# A minibinder for ribulose-phosphate 3-epimerase

The target is ribulose-phosphate 3-epimerase from Mycoplasmatota.

Target sequence: MRKIAASLLNVENNEKANTTNTLIENGLTWVHYDIMDGIFVPATALTLEDVTKNVDLTEKHFVDIHLMVSTAENYIEKFKDVADLITFHHESESYEVGLEIVKNNQNRGFKQGIALNPKTNIEQIYDYIPFVDVVLVMSVQPGAGGQKFNENALNKISKLRKYIDERGLDVIIEVDGGINNITGPQAFDAGADVLVSGSYLCSEPTEERLNSIKGK

Starting binder: MMTFEEFKEIFKKYQDSALETFKEITGQNEEKYYEKGYFVYKRQYAPDGESITSEEFVEIFKKVK

Predicted starting complex, target first:
């Protein structure tokens, strides 16, 4: 699978719906909604109302919620009815609480993911993997767009791909941060399934740019 | 490593609207807000037993602001 998700973080609010529809017309199926609470990351972004509005104004798409928040369970409850996928950060909860969250949210009508920051070792999330549908590998520090891809993510993606495949698990590897026509093919070749692109894609939301991330 | 009290002072200076949202969503108080903030700060900015100074935290916070 080689899918692209669009992050609207750096798109002006009055242009988010138009940009989304343009991308969908050009073959995009996933929209990656960045939720920021000002605690886990310094910035705040997208409320439930903002996400609901964009979903209502746009063509049908996979609603990919990325929680950069300090209170994961509260936000999961808040977004559960709009989301196809809800991902929270391993770093936002203690190990035991985070594991309990993923166990308790199985079979609740949405897919779930666990995210890890660039400096977090993949071994720290291995116990989550049987209970989630997606692992989100951050290739930049969360909370801001336009950062350069951390090439150390490629080794992490490859190790995670091997871990998943050796165990016959049905888990998607998603990668977010600094994705463009150079880093996209590298991340896919390392074993990623879904790549999140923000400014690179949304500044020129064409089929050509979508295909460039895939290595066309 | 930055103490909890040092963290609270910096966080108050740079974060003014997140407290009310935190209280609304969680039903918890201001002290819990700072405790949670300090918890996630340490997990993200002080990995692998490394200490981050108050000067380093201020720079990271200013850089993303």
């Amino acid at each position: 699978m080689r899918k692209i998700a669009a992050s609207l973080l750096n798109v002006e609010n009055n242009e988010k719906a138009n940009t989304t529809n343009t991308l969908i017309e050009n073959g995009l199926t996933w929209v990656h909604y960045d939720i920021m609470d000002g605690i886990f990351v310094p910035a705040t972004a997208l409320t439930l109302e903002d996400v609901t509005k964009n979903v209502d104004l746009t063509e049908k798409h996979f609603v990919d919620i990325h929680l950069m928040v300090s209170t994961a369970e509260n936000y999961i409850e808040k977004f559960k009815d709009v989301a196809d996928l809800i991902t929270f950060h391993h770093e936002s909860e203690s190990y035991e609480v985070g594991l309990e969250i993923v166990k308790n949210n199985q079979n609740r009508g949405f897919k779930q993911g666990i995210a890890l920051n660039p400096k977090t070792n993949i071994e720290q999330i291995y116990d989550y993997i049987p209970f989630v549908d997606v692992v989100l590998v951050m290739s930049v520090q969360p909370g801001a767009g336009g950062q350069k891809f951390n090439e150390n993510a490629l080794n992490k993606i490859s190790k995670l791909r091997k871990y998943i495949d050796e165990r016959g698990l049905d888990v998607i590897i998603e990668v977010d941060g600094g994705i463009n026509n150079i880093t996209g093919p590298q991340a896919f070749d390392a074993g990623a399934d879904v790549l999140v692109s923000g400014s690179y894609l949304c500044s020129e939301p064409t089929e050509e740019r979508l295909n460039s991330i895939k290595g066309k | 490593m930055m103490t909890f009290e040092e963290f609270k002072e910096i966080f108050k200076k740079y974060q003014d609207s997140a407290l009310e949202t935190f209280k609304e969503i969680t039903g918890q108080n201001e002290e819990k807000y700072y405790e949670k903030g300090y918890f996630v700060y340490k997990r993200q900015y002080a990995p692998d037993g490394e200490s981050i100074t108050s000067e380093e935290f201020v720079e990271i916070f200013k850089k993303v602001k």

Every structure and binding outcome here is computed rather than measured.

## Binder helices 2 and 3

The first design makes the replacements Val40→Gln and Arg43→His in binder helix 3. For binding to the target, the pair is predicted to be detrimental. Gln40 keeps valine's contacts with target Ile39, Phe40 and Ser70 and hydrogen-bonds to the Ser92 backbone, but puts a polar amide beside hydrophobic side chains. His43 has no lasting contact, whereas arginine hydrogen-bonds to target His90 and the Glu93 backbone. Either change could be responsible. The starting binder remains the incumbent, the best design so far and the basis for the next.

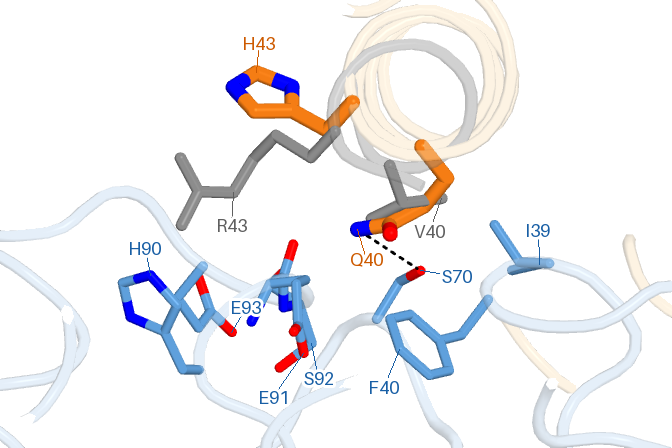
Val40→Gln and Arg43→His near target Ile39, Phe40, His90 and Glu93, with old side chains gray, new ones orange and target residues blue. The close-ups each come from a single predicted structure, whose polar contacts are dashed; the text counts only contacts that most of the models share.

In this model, Ile25→Val with Gly37→Leu appears to leave the binder worse at binding the target. In helix 2, the smaller Val25 still touches target Asn74 and Tyr75, but its backbone hydrogen bond to Asn74 is gone. In helix 3, Leu37 settles against target Ile39, while binder Phe11 loses that residue and binder Gln15 loses its bond to the target Pro42 backbone. The added bulk may displace existing contacts. Neither replacement is kept.

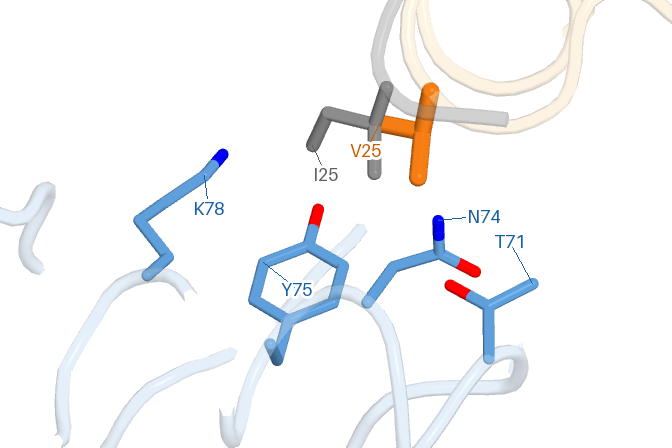
Ile25→Val beside target Thr71, Asn74, Tyr75 and Lys78.

The double replacement Ala18→Pro and Tyr33→Phe leaves predicted affinity about the same. Pro18, in helix 2, adds target Ile39 to alanine's contact with Gly38. Phe33, in helix 3, meets Ile39 as tyrosine does, suggesting that the ring matters more than the hydroxyl. The incumbent stays.

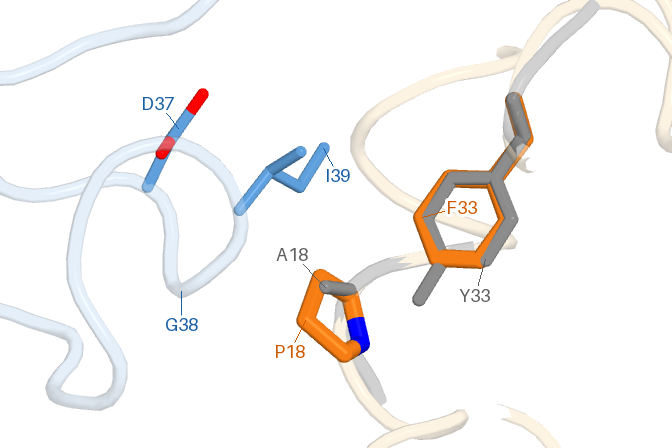
Ala18→Pro and Tyr33→Phe beside target Asp37, Gly38 and Ile39.

## Along the target's Gly38–Ala43 loop

For binding to the target, Phe61→Tyr with Val64→Ala is predicted to be beneficial. Both helix 4 positions still rest on target Pro42, and Ala64 also reaches target Ala43. Elsewhere, binder Ala18 shifts from target Gly38 to Ile39. The smaller side chain at 64 may let the helix sit closer to the loop, although the two effects are not separated. This design becomes the incumbent.

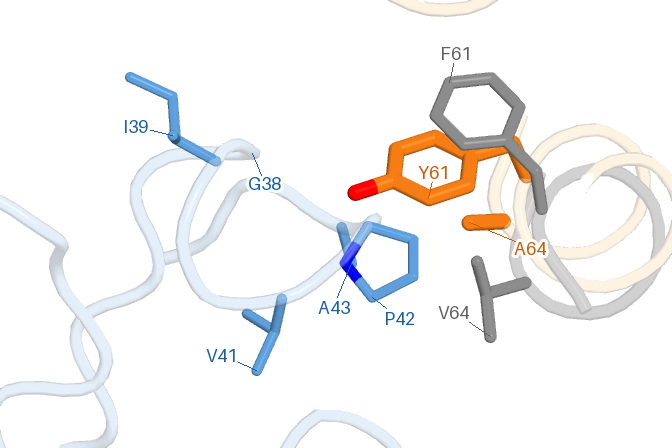
Phe61→Tyr and Val64→Ala near target Pro42 and Ala43, with the old binder laid onto the new pose.

Ala18→Gly with Gln44→His appears, in the model, to leave the binder far worse at binding. Gly18 has no methyl group to offer target Ile39, and glycine tends to loosen helices. In helix 3, His44 preserves hydrogen bonds to target Asn117 and the Phe40 backbone, but loses its own backbone's bond to Gln141. Binder Phe11 and Val40 also leave Ile39, so the large drop may reflect a general loosening around that residue. The design is set aside.

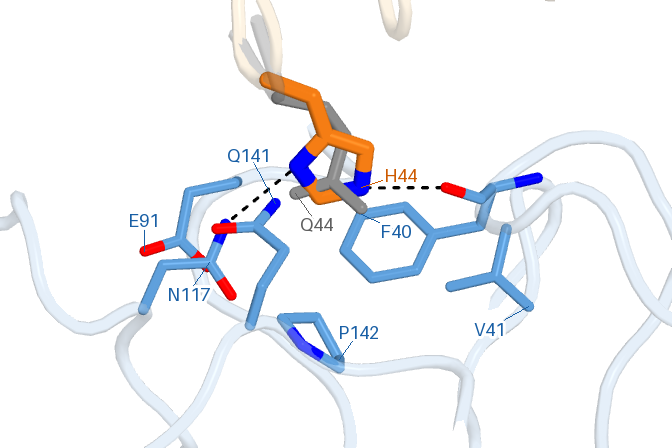
Gln44→His among target Phe40, Asn117 and Gln141.

The Ile25→Met and Gln44→Lys pair compromises computed affinity. Met25 shifts its side-chain contact from target Asn74 to Lys78 while keeping Tyr75. Lys44 holds on to target Phe40 but forfeits the bonds to Asn117 and Gln141. Glutamine's amide can both donate and accept hydrogen bonds, which may suit this site better than lysine's charged, donor-only tip. The incumbent is unchanged.

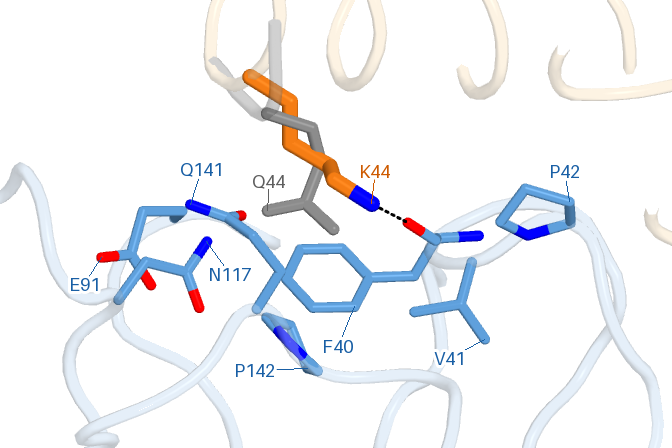
Gln44→Lys with target Phe40, Asn117 and Gln141.

## Target Ile39, Thr71 and the His90–Ser94 segment

For binding, Phe11→Tyr with Phe22→Trp is modelled as detrimental. In helix 1, Phe11 lies against target Ile39, whereas Tyr11 only grazes it. In helix 2, Phe22 spans target Ile39 and Thr71, whereas Trp22 keeps Ile39 alone. A more polar or larger ring seems to fit this patch less well, and both phenylalanines stay.

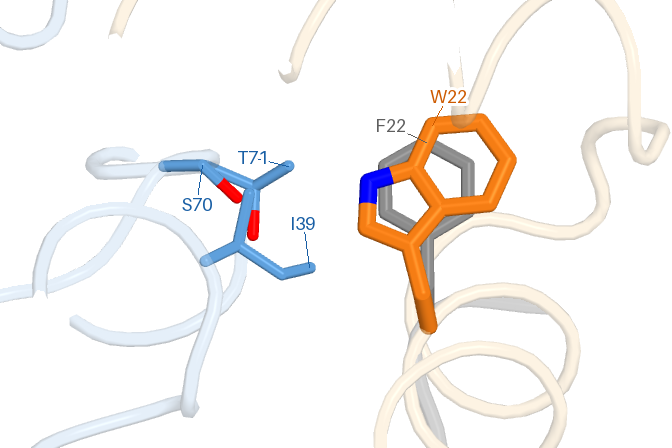
Phe22→Trp beside target Ile39, Ser70 and Thr71.

In this model, Ala18→Tyr with Lys36→Tyr appears to make binding much worse. Tyr18 keeps target Ile39, adds Asp37 and hydrogen-bonds to Tyr75. In helix 3, however, Lys36 forms a salt bridge with target Glu93 and bonds to the backbones of Ser70 and Ser92, while Tyr36 merely touches Thr71. Losing this polar network plausibly outweighs the new contacts, though bulk at position 18 may also cost something. Both replacements are dropped.

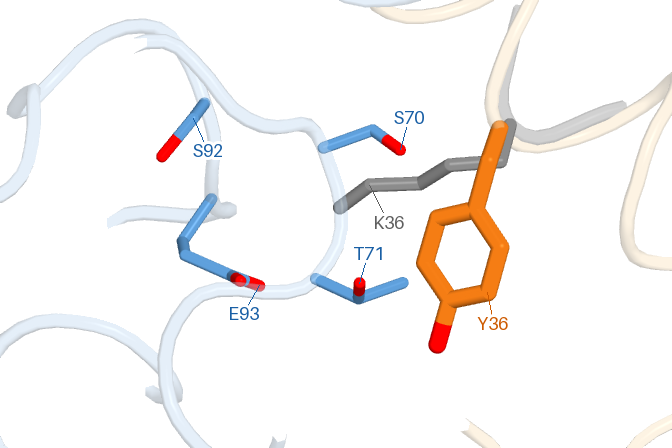
Lys36→Tyr among target Ser70, Thr71, Ser92 and Glu93.

The combination of Arg43→Ser and Tyr61→Phe spares predicted affinity without improving it. Ser43 still touches target Glu91 and bonds to its backbone, but gives up arginine's bonds to His90 and Glu93. Phe61 stays on target Pro42, and binder Gln44 gains a possibly compensating bond to target Gln141. Arginine thus looks replaceable, which casts some suspicion on Gln40 in the first design. The incumbent stands.

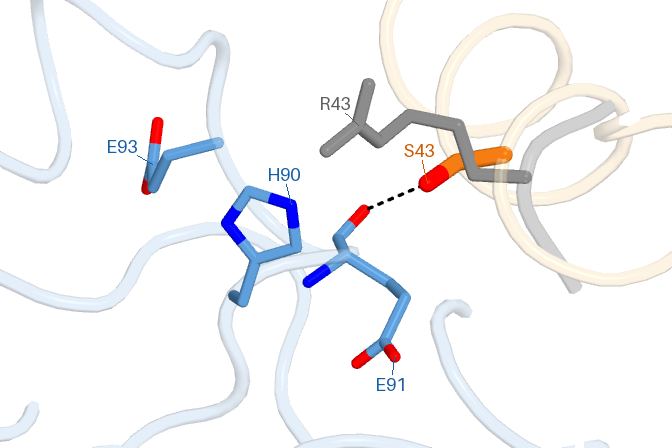
Arg43→Ser beside target His90, Glu91 and Glu93.

For binding to the target, Ala18→Val with Tyr61→Phe is expected to be neutral. Val18 touches target Gly38 as well as Ile39, while binder Phe22 loses target Thr71. Phe61 again keeps target Pro42. Like proline, valine seems compact and nonpolar enough for position 18, but the incumbent retains Ala18 and Tyr61.

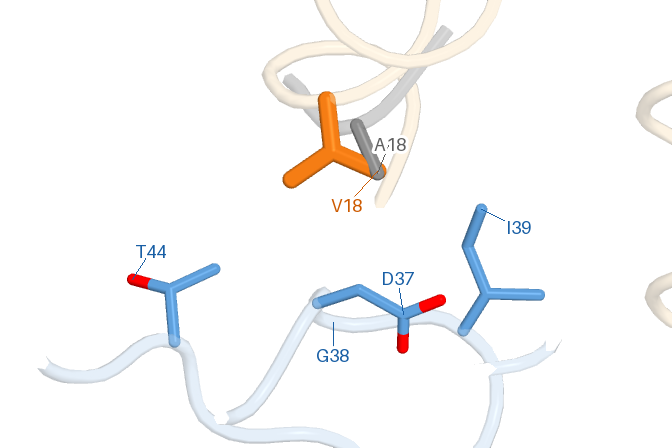
Ala18→Val near target Asp37, Gly38 and Ile39.

Val40→Ile with Gln44→Ser appears to leave the modelled binder worse at binding. Ile40 keeps target Phe40 and Ser70 but loses Ile39 despite its extra carbon. Ser44 only brushes target Phe40, Asn117 and Gln141, apparently too short to sustain glutamine's hydrogen bonds. Either loss could matter, and neither replacement is carried forward.

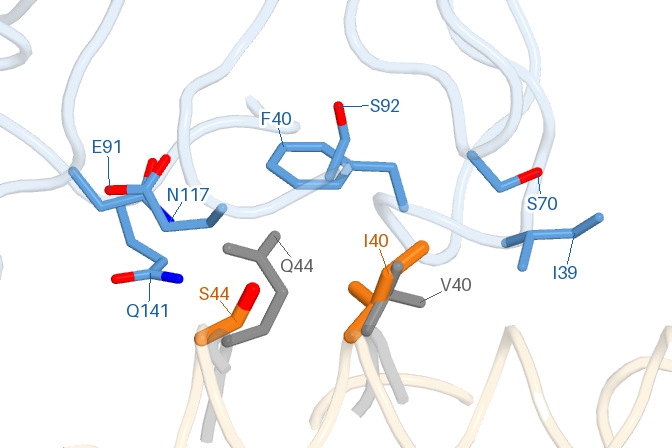
Val40→Ile and Gln44→Ser among target Ile39, Phe40, Ser70, Asn117 and Gln141.

The Lys36→Ile and Phe39→Pro pair severely compromises predicted affinity. Ile36, like tyrosine there, exchanges the salt bridge and backbone bonds for a contact with target Thr71. Binder Pro39 loses the aromatic ring's contacts with target Glu93 and Ser94 and, lacking a backbone NH, may distort helix 3. The incumbent remains.

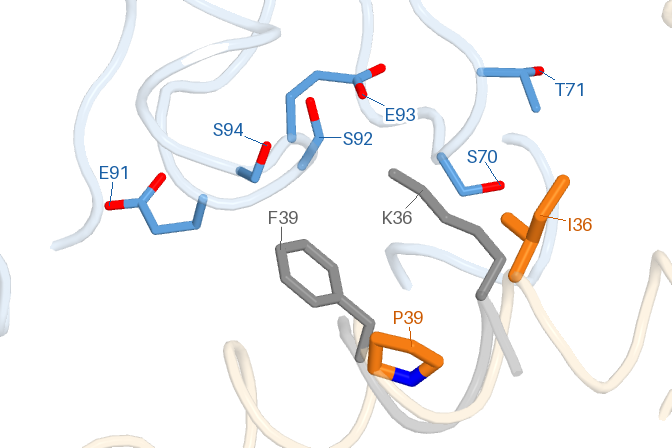
Lys36→Ile and Phe39→Pro near target Ser70, Thr71, Glu93 and Ser94.

## Around target Pro42 and Phe40

For binding to the target, Lys23→Leu with Ile60→Leu is computed to be beneficial. Position 23, in helix 2, has no persistent target contact with either side chain, and position 60, in helix 4, touches target Pro42 with both. These direct contacts do not explain the gain. A subtle repositioning may contribute: binder Tyr61 now hydrogen-bonds to the target Gly38 backbone and binder Val40 regains target Ser92, although binder Gln15 loses its bond to Pro42. This design becomes the incumbent.

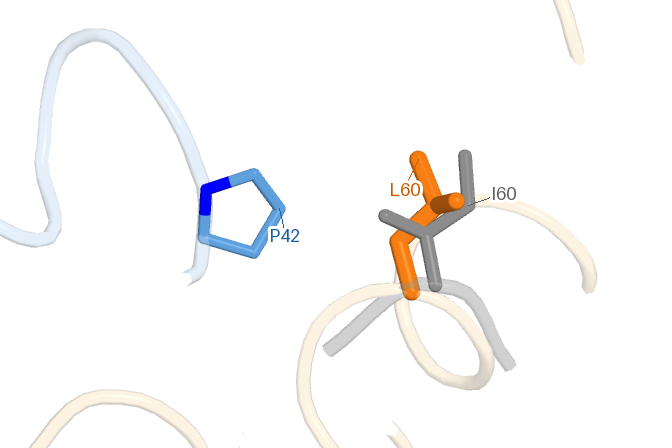
Ile60→Leu beside target Pro42.

In this model, Val40→Ile with Ser51→Asp appears to weaken binding. Ile40 again loses target Ile39, and binder Tyr61 loses its bond to target Gly38. Asp51 lies in a binder loop without lasting target contact, so a poor fit of isoleucine is the likelier cause, though the added charge cannot be excluded. Neither replacement is kept.

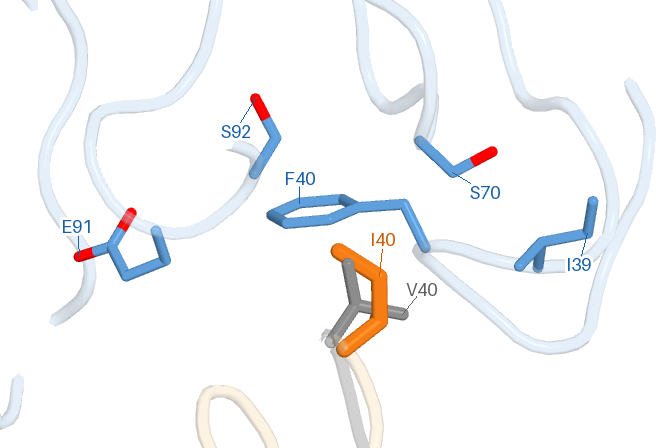
Val40→Ile among target Ile39, Phe40, Ser70 and Ser92.

The double replacement Gln15→Met and Tyr61→Phe compromises predicted affinity. In the incumbent, Gln15, in a loop, and Tyr61 both hydrogen-bond to the target Gly38 backbone. Met15 offers Gly38 only nonpolar contact, and Phe61 keeps only target Pro42. Phe61 is tolerated in earlier designs, where tyrosine has no such bond to lose, so the cost may come from losing the hydroxyl now, the amide, or both. The incumbent stays.

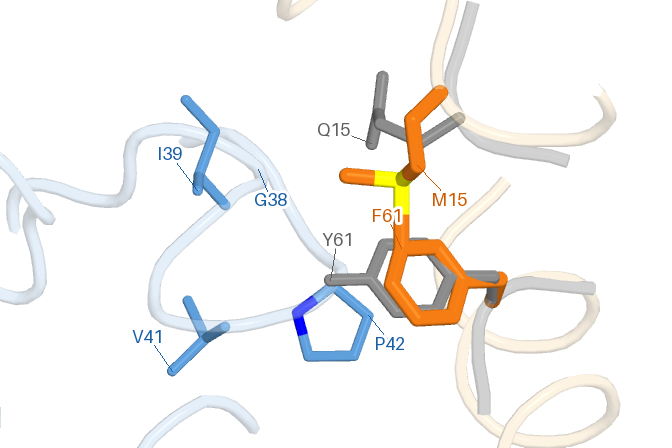
Gln15→Met and Tyr61→Phe beside target Gly38, Ile39, Val41 and Pro42.

## The whole interface

The best design overall carries Lys23→Leu, Ile60→Leu, Phe61→Tyr and Val64→Ala. It is predicted to bind far better than the starting binder, and its interface is modelled with confidence.

Final binder: MMTFEEFKEIFKKYQDSALETFLEITGQNEEKYYEKGYFVYKRQYAPDGESITSEEFVELYKKAK

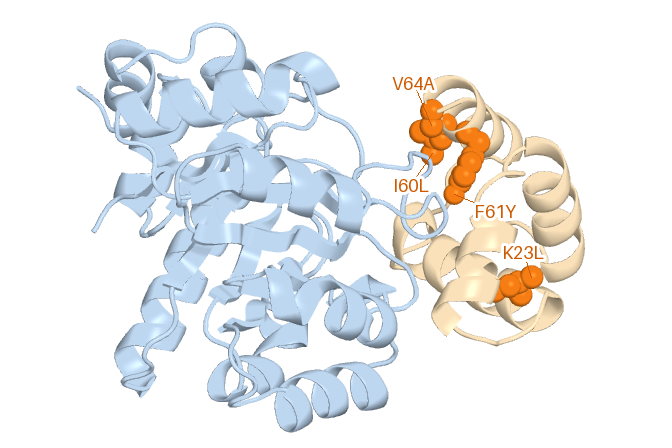
The final complex, with the target pale blue, the binder pale orange and side chains that differ from the start as orange spheres.

The predictions favor a closely fitted hydrophobic surface around target Ile39, supplied by binder Phe11, Phe22, Val40, an aromatic ring at 33 and a compact nonpolar residue at 18. Binder Ile25 covers target Asn74 and Tyr75, and binder Phe39 lies over target Glu93 and Ser94. Against target Pro42, the favored binder combination is Leu60, Tyr61 and a small Ala64.

They also favor polar groups with the right reach: binder Lys36 for target Glu93 and the Ser70 and Ser92 backbones, binder Gln44 for target Asn117 and the Phe40 backbone, and binder Gln15 and Tyr61 for the target Gly38 backbone. Binder position 43 appears to accept serine as well as arginine.

Because the replacements come in pairs, individual cautions remain inferences. On the binder, the predictions argue against removing the charge at 36, exchanging the amide at 44, enlarging Val40 or the rings at 11 and 22, and placing glycine or tyrosine at 18 or proline at 39.